Student: What surface does this minibinder cover on its target, a DUF3788 family protein?

Target sequence: MSTDACQNVESAEENEVLRAWKLHMEQVKNQPENLNAELLWQVLCELQKIPFYTVKGIQFTYSIRGYEMFVDRKEKSITQATVLLSAQRVLEKQNQGIAITGPKKIGTFGASYLYPIFRQIGLISVE

Starting binder: SLLIRTLYYVEEIMEKHPDMAFEKVLDKLYKFYDNNSNASPEVRAEAKKKIKEFASEHREYLKEQ

Predicted complex (target, then binder):
């Protein structure tokens, strides 16, 4: 059984994963308890090694090995549990009308890096 | 989910009781999880591993604050 879900992604599969994710976000906005953790992780695998920028403009990339996210700035990895809790919290707060205006509103280890990623994939809605 | 509920509990314990020894924090978390789970021992052990990893990580996060 594969322990690295990211290794077999193809371009056609990338499009289907991202399309499925877009549909999922429309559905889960009002039902945050239904967040699909497996789909989220697949989306994050699609965006490995793509440049992101922190709020302060610091560029970074990440990679995923197993169930951990490794940010290239040599910080300790961000565990899948943290990523899932962070995503759940973002959806819950936004469903309650609370804007996620920065990493502080996520409040987890690695939030400075998760914030721009979550904005890119539509988890965080910016007004 | 029970895992997410337990992770919120990690945050609560560590933020409200910063002087509690890490092993005591883990004992409370494992007891909470076991008392609320009907899963097999193997599934519970995997969840507890994730709980410990998160707890260790959250401790580091609090030091950075």
């Amino acid at each position: 059984m594969s322990t690295d879900a990211c290794q077999n992604v193809e371009s056609a599969e990338e499009n289907e994963v991202l399309r499925a994710w877009k549909l999922h976000m429309e559905q889960v906005k009002n039902q945050p308890e239904n967040l699909n953790a497996e789909l989220l992780w697949q989306v994050l695998c699609e965006l490995q090694k793509i440049p992101f920028y922190t709020v302060k403009g610091i560029q970074f990339t990440y990679s995923i090995r197993g169930y951990e996210m490794f940010v290239d700035r040599k910080e300790k990895s961000i565990t899948q549990a943290t990523v899932l809790l962070s995503a759940q919290r973002v959806l819950e707060k936004q469903n309650q009308g609370i804007a996620i205006t920065g990493p502080k509103k996520i409040g987890t280890f690695g939030a400075s890096y998760l914030y721009p990623i979550f904005r890119q994939i539509g988890l965080i809605s910016v007004e | 989910s029970l895992l997410i509920r337990t992770l919120y509990y990690v945050e609560e314990i560590m933020e409200k009781h910063p002087d509690m020894a890490f092993e005591k924090v883990l004992d409370k978390l494992y007891k909470f999880y076991d008392n609320n789970s009907n899963a097999s021992p193997e599934v519970r052990a995997e969840a507890k591993k994730k709980i410990k990893e998160f707890a260790s990580e959250h401790r580091e996060y609090l030091k950075e604050q």

Tutor: It covers a helix and nearby loops. From binder helix 1, Ile4, Leu7 and Tyr8 gather around target Leu85, Tyr8 hydrogen-bonds to target Glu92, and Glu11 forms a salt bridge with target Arg89. From helix 3, Phe54 rests on target Thr82 and Leu85, Glu57 hydrogen-bonds to target Thr79 and Thr82, and Tyr61 lies along the target's Gly107 to Phe109 loop. All structures and shifts in binding are computed predictions, unconfirmed by measurement.

Student: What does p.Ile4Glu + p.Tyr8Ala do?

Tutor: It is inferior to the start by the score, with no reliable placement. Putting a charge beside target Leu84 and Leu85 while removing the ring that reaches Glu92 probably spoils the hydrophobic packing.

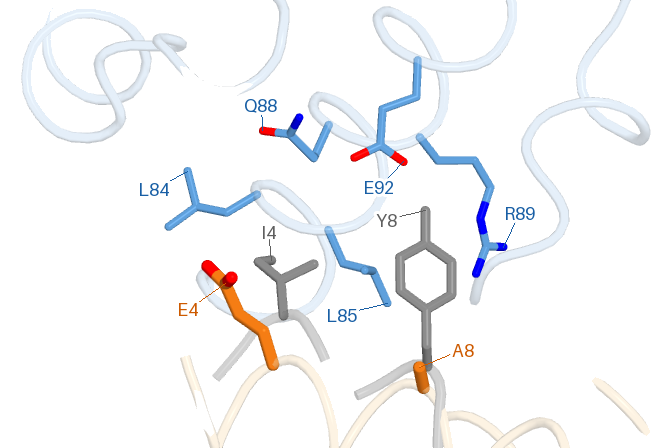
The p.Ile4Glu + p.Tyr8Ala changes, with old side chains gray, new ones orange, and target residues including Leu84, Leu85 and Glu92 blue. The close-ups each come from a single predicted structure, whose polar contacts are dashed; some don't hold up in repeat predictions, and the text doesn't count them.

Student: And p.Glu53Asp + p.Arg59Lys?

Tutor: By the score it is far superior, so both changes carry forward in the best design so far. Either acid at binder position 53 only grazes target Thr79, and neither base at 59 holds a contact, so these contacts leave the gain unexplained.

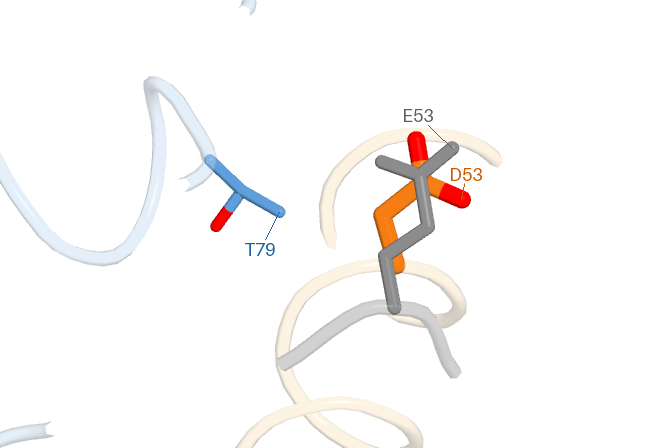
The p.Glu53Asp change beside target Thr79.

Student: What about adding p.Glu57Asn + p.Glu64Ile?

Tutor: That variant is far inferior and cannot be placed with confidence. Binder Glu64 only brushes target Phe109, whereas Glu57 hydrogen-bonds to target Thr79 and Thr82. A shorter, neutral amide may serve those partners poorly, though neither change is isolated.

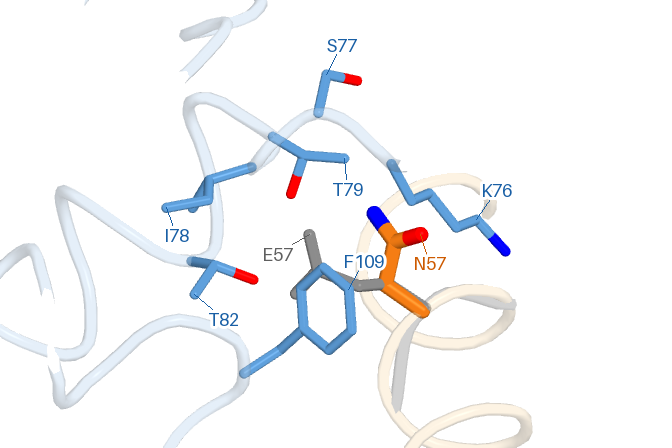
The p.Glu57Asn change, laid onto the earlier pose, near target Thr79 and Thr82.

Student: How does p.Glu11Gln + p.Lys50Tyr fare?

Tutor: It scores as far inferior, and its position is uncertain. Glutamine keeps the length of binder Glu11 but lacks the charge that attracts target Arg89. That seems a likelier cost than replacing binder Lys50, which hardly reaches target Gln80 and Ala81.

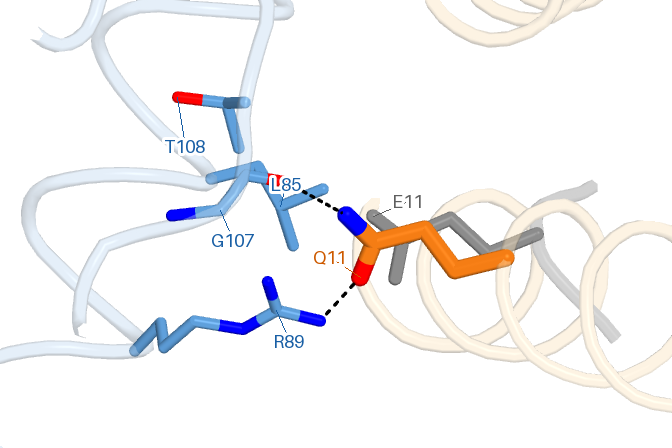
The p.Glu11Gln change near target Leu85 and Arg89.

Student: And p.Glu11Met + p.Phe54Ile?

Tutor: Far inferior by the score, with no dependable structure of the complex. Methionine cannot form a salt bridge with target Arg89, and isoleucine probably covers less of target Ala81, Thr82 and Leu85 than the broad phenyl ring does.

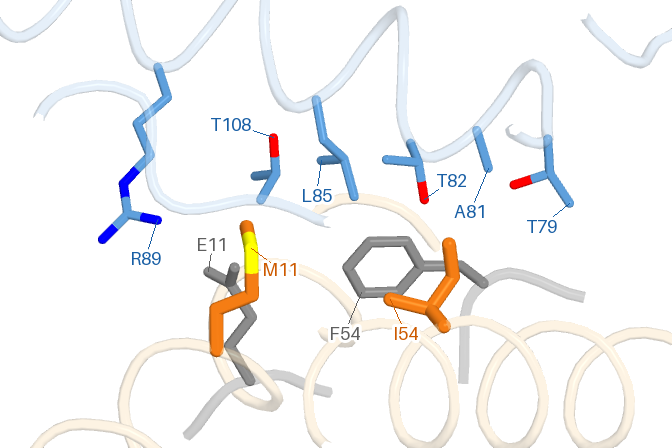
The p.Glu11Met + p.Phe54Ile changes near target Thr82, Leu85 and Arg89.

Student: What comes of p.Glu60Gln + p.Glu64Val?

Tutor: The result is far inferior, and the binder finds no convincing position. These helix 3 glutamates only skim target Lys76 and Phe109, so their contacts explain little. Losing two negative charges near a lysine-bearing loop may matter.

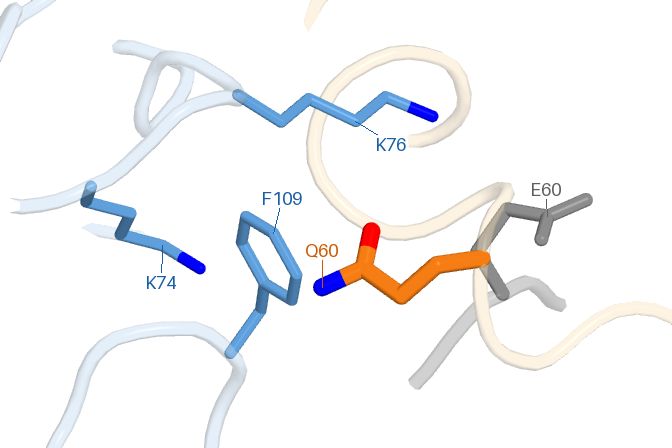
The p.Glu60Gln change, laid onto the earlier pose, near target Lys74, Lys76 and Phe109.

Student: What about p.Glu57Tyr + p.Glu64Phe?

Tutor: It is about level with the best design so far, which stays. The binder sits differently, however. Its Tyr57 leaves the threonines to pack on target Gly66, Tyr67 and Glu68, hydrogen-bonding to Glu68 and the Arg65 backbone, while binder Phe64 has no stable partner. The tie therefore does not show that tyrosine fits the original site.

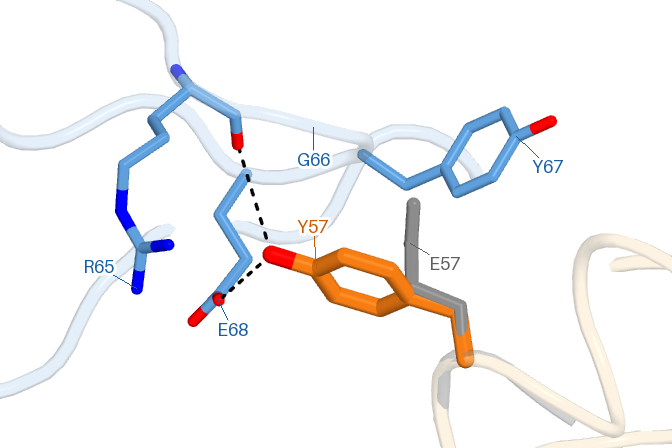
The p.Glu57Tyr change, with the old binder laid onto the new pose, near target Arg65 to Glu68.

Student: And p.Tyr8Thr + p.Glu64Trp?

Tutor: The score rates it inferior. Binder Tyr8 covers target Leu85 and bonds to Glu92, whereas threonine just grazes the leucine and seems too short for the bond. Binder Trp64, despite its bulk, makes no lasting contact.

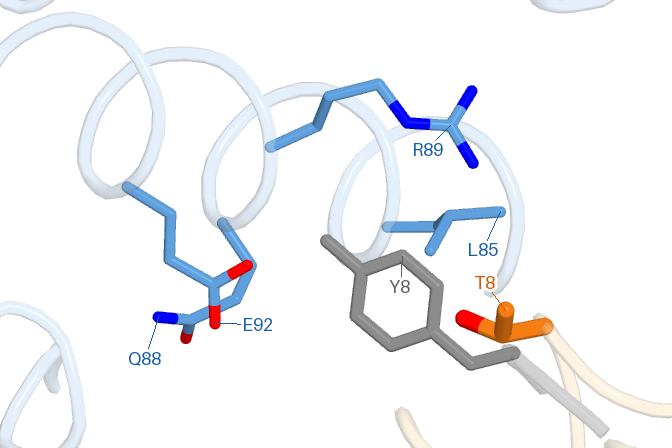
The p.Tyr8Thr change near target Leu85 and Glu92.

Student: How about p.Ile4Met + p.Glu42Ala?

Tutor: It scores about the same and is not kept. Binder Ile4 touches target Leu84, Leu85 and Gln88, methionine only Leu85, and position 42 has no steady contact either way. Binder Glu57 also stops packing on target Thr82, and Tyr61 loses a hydrogen bond to the target's Gly107 backbone, at no evident cost.

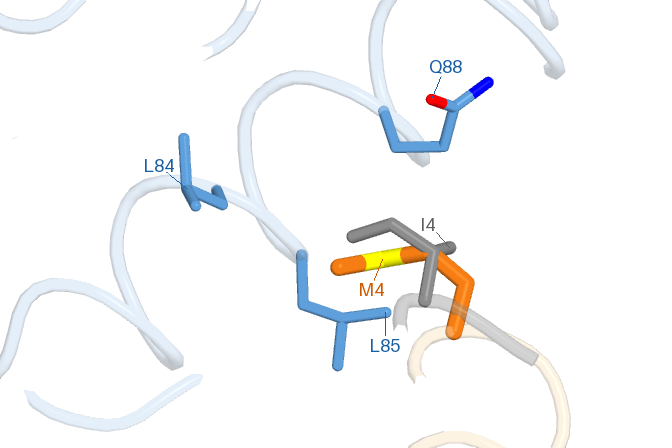
The p.Ile4Met change near target Leu84, Leu85 and Gln88.

Student: And p.Ile4Met + p.Glu46Asn?

Tutor: This pairing is inferior. Methionine again touches only target Leu85, and binder position 46 gives up a faint contact with target Tyr67. Binder Tyr8 and Glu57 also lose their packing on target Leu85 and Thr82, respectively. Given the previous tie, methionine alone is unlikely to explain the drop.

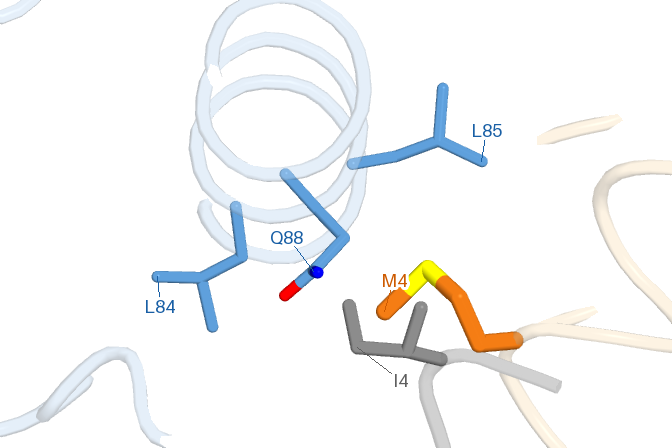
Target Leu84, Leu85 and Gln88 around the p.Ile4Met change.

Student: What does p.Asp53Gln + p.Tyr61Gln give?

Tutor: A far inferior variant, with no trustworthy placement. Binder Asp53 scarcely meets target Thr79, but Tyr61 lies against target Gly107, Thr108 and Phe109 and bonds to that loop's backbone. Flexible glutamine probably cannot replace its flat ring.

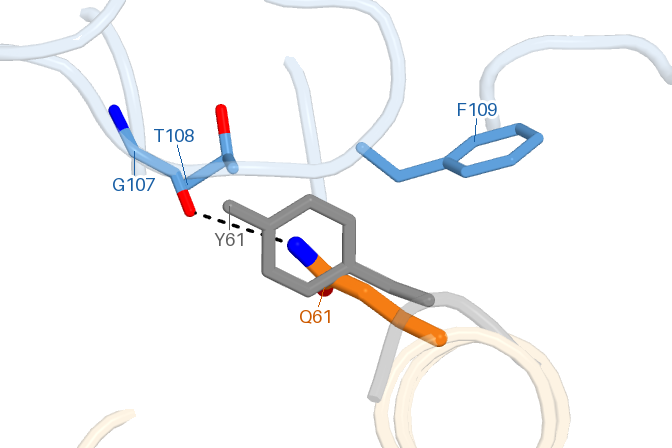
The p.Tyr61Gln change near target Gly107, Thr108 and Phe109.

Student: What about p.Lys28Glu + p.Glu57Asp?

Tutor: It is far superior by the score and becomes the best design so far, both changes included. Binder Asp57 keeps the hydrogen bonds to target Thr79 and Thr82 and the packing on Phe109. Nearby, binder Asp53 now packs on target Thr79, and binder Glu64 gains a salt bridge to target Lys74 and packing on Phe109. The binder gives up the contacts of Ile4 with target Leu85 and Leu7 with target Ala81, along with the Tyr61 hydrogen bond. The shorter acid may draw helix 3 closer. Position 28, on helix 2, has no steady contact, but its charge reversal could also contribute.

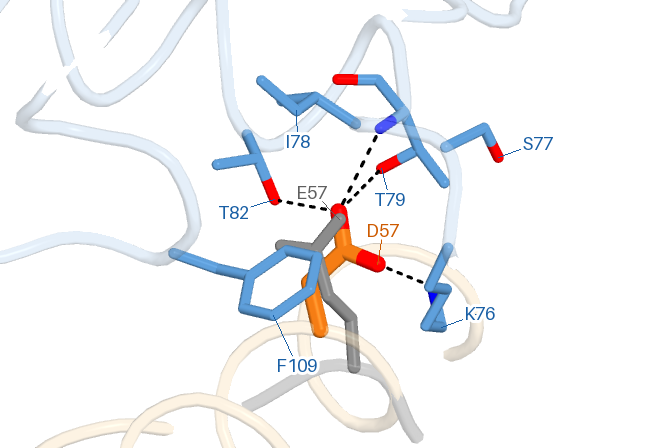
The p.Glu57Asp change near target Thr79, Thr82 and Phe109.

Student: From there, how does p.Asp57Gly + p.Glu60Leu fare?

Tutor: It comes out far inferior. Glycine loses every hydrogen bond to target Thr79 and Thr82 and may loosen the helix. Binder Leu60 packs on target Lys76 and Phe109 as glutamate does, and binder Ile4 regains target Leu85, so position 57 is the likelier cause.

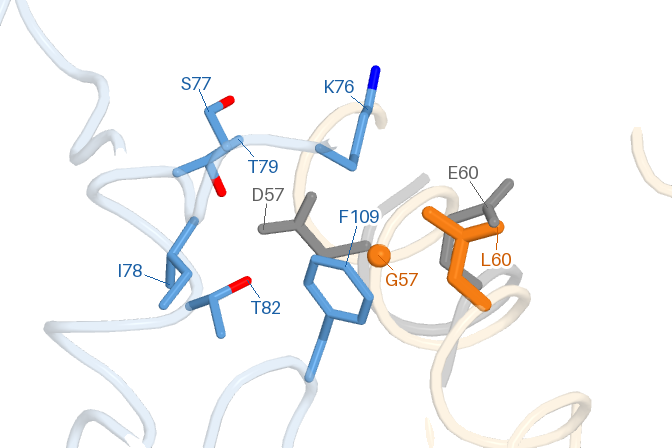
The p.Asp57Gly + p.Glu60Leu changes near target Lys76, Thr79, Thr82 and Phe109.

Student: And p.Phe54Gln + p.Tyr61Asn?

Tutor: By the score it is far inferior, and its placement is unresolved. The ring covering target Ala81, Thr82 and Leu85 and the ring against the Phe109 loop both become polar amides, probably sacrificing much buried surface.

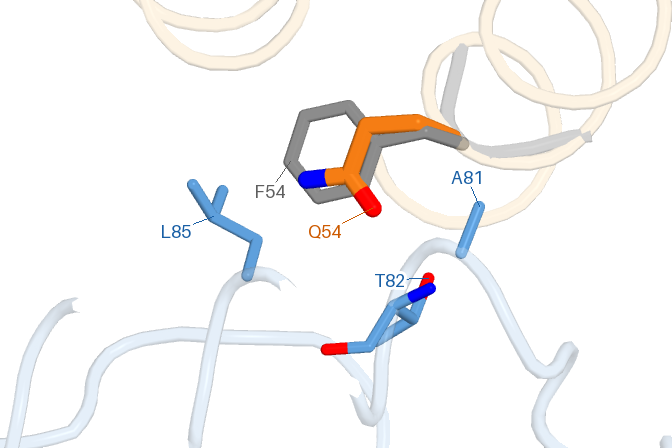
The p.Phe54Gln change, laid onto the earlier pose, near target Ala81, Thr82 and Leu85.

Student: What happens with p.Leu7Phe + p.Glu11Asn?

Tutor: That is far inferior. Binder Phe7 packs on target Leu85 as leucine does, but Asn11 hardly reaches target Arg89, and Ile4 slips off target Leu84. The missing salt bridge is the likely cost, though the larger ring may share the blame.

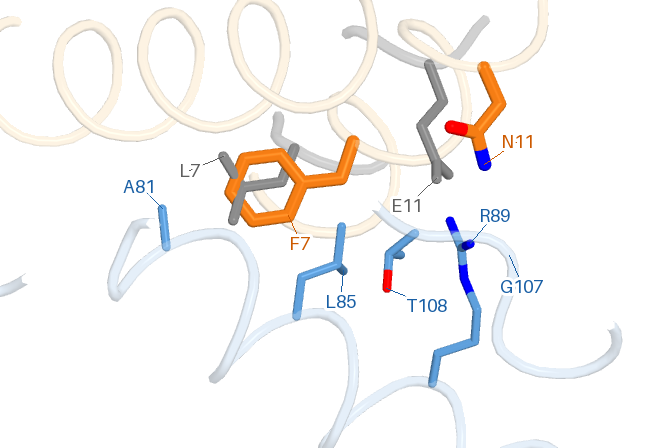
The p.Leu7Phe + p.Glu11Asn changes near target Ala81, Leu85 and Arg89.

Student: How about p.Tyr8Leu + p.Asp57Phe?

Tutor: The score marks it far inferior, and no clear arrangement emerges. Neither new side chain can hydrogen-bond, so the links to target Glu92, Thr79 and Thr82 are presumably gone.

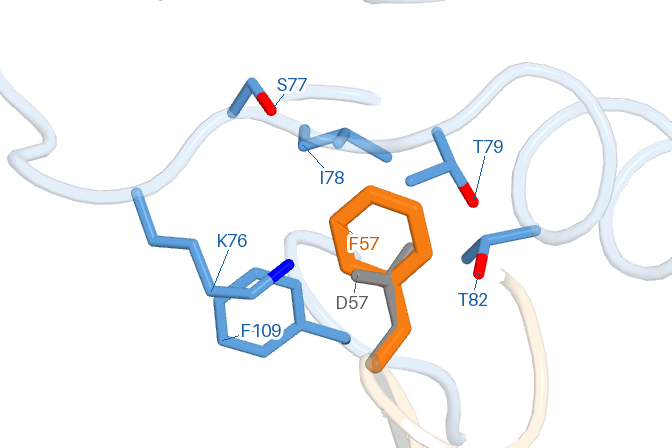
The p.Asp57Phe change, laid onto the earlier pose, near target Thr79, Thr82 and Phe109.

Student: And p.Tyr8Pro + p.Glu11Gln?

Tutor: Far inferior, without a reliable model of the complex. Proline removes the ring that meets target Leu85 and Glu92 and may kink helix 1, while glutamine neutralizes the partner of target Arg89.

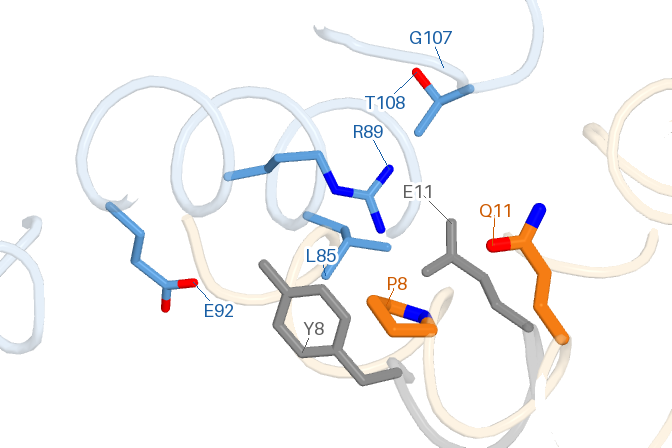
The p.Tyr8Pro + p.Glu11Gln changes, laid onto the earlier pose, near target Leu85, Arg89 and Glu92.

Student: What about p.Glu11Arg + p.Asp57Asn?

Tutor: It is far inferior by the score. Binder Arg11 packs on target Leu85 but puts a positive charge beside Arg89, probably turning attraction into repulsion. Binder Asn57 retains the threonine hydrogen bonds and adds one to the target's Ser77 backbone, though it loses its charge and its packing on Thr79. Binder Ile4 also leaves target Leu84.

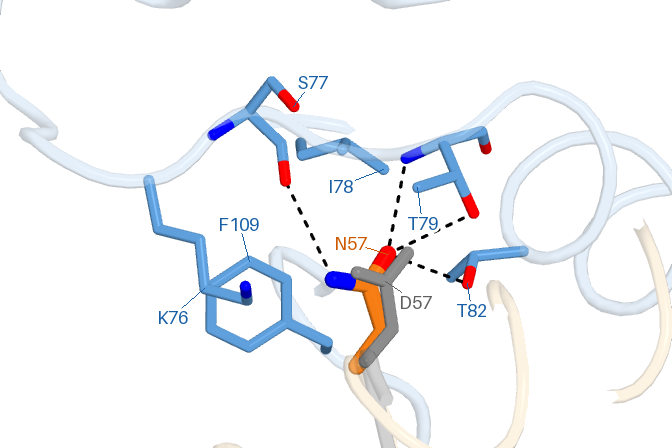
The p.Asp57Asn change near target Ser77, Thr79 and Thr82.

Student: Which design is best overall?

Tutor: The one carrying p.Lys28Glu + p.Glu53Asp + p.Glu57Asp + p.Arg59Lys. It is far superior to the start by the score, with a confidently predicted interface.

Final binder: SLLIRTLYYVEEIMEKHPDMAFEKVLDELYKFYDNNSNASPEVRAEAKKKIKDFASDHKEYLKEQ

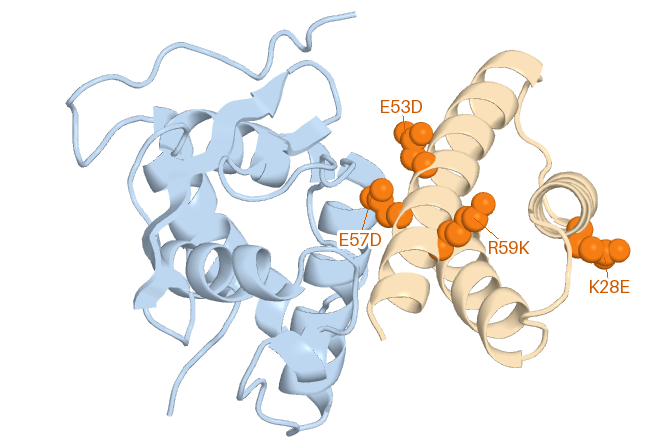
The final complex, with the target pale blue, the binder pale orange, and side chains that differ from the start as orange spheres.

Student: So what does this target want from a binder?

Tutor: The predictions favor hydrophobic packing flanked by acids. On helix 1, that means nonpolar side chains at 4 and 7 against target Leu84 and Leu85, tyrosine at 8 reaching target Glu92, and glutamate at 11 facing target Arg89. On helix 3, they favor rings at 54 and 61 over the target helix and the Phe109 loop, a short acid at 57 for target Thr79 and Thr82, and acids at 53, 60 and 64 along the loop bearing target Lys74 and Lys76.

Because the changes come in pairs, each position's role remains an inference. The predictions weigh against neutralizing or reversing the charge at 11, stripping the hydrogen bonds from 57, and trading the rings at 8, 54 and 61 for smaller side chains.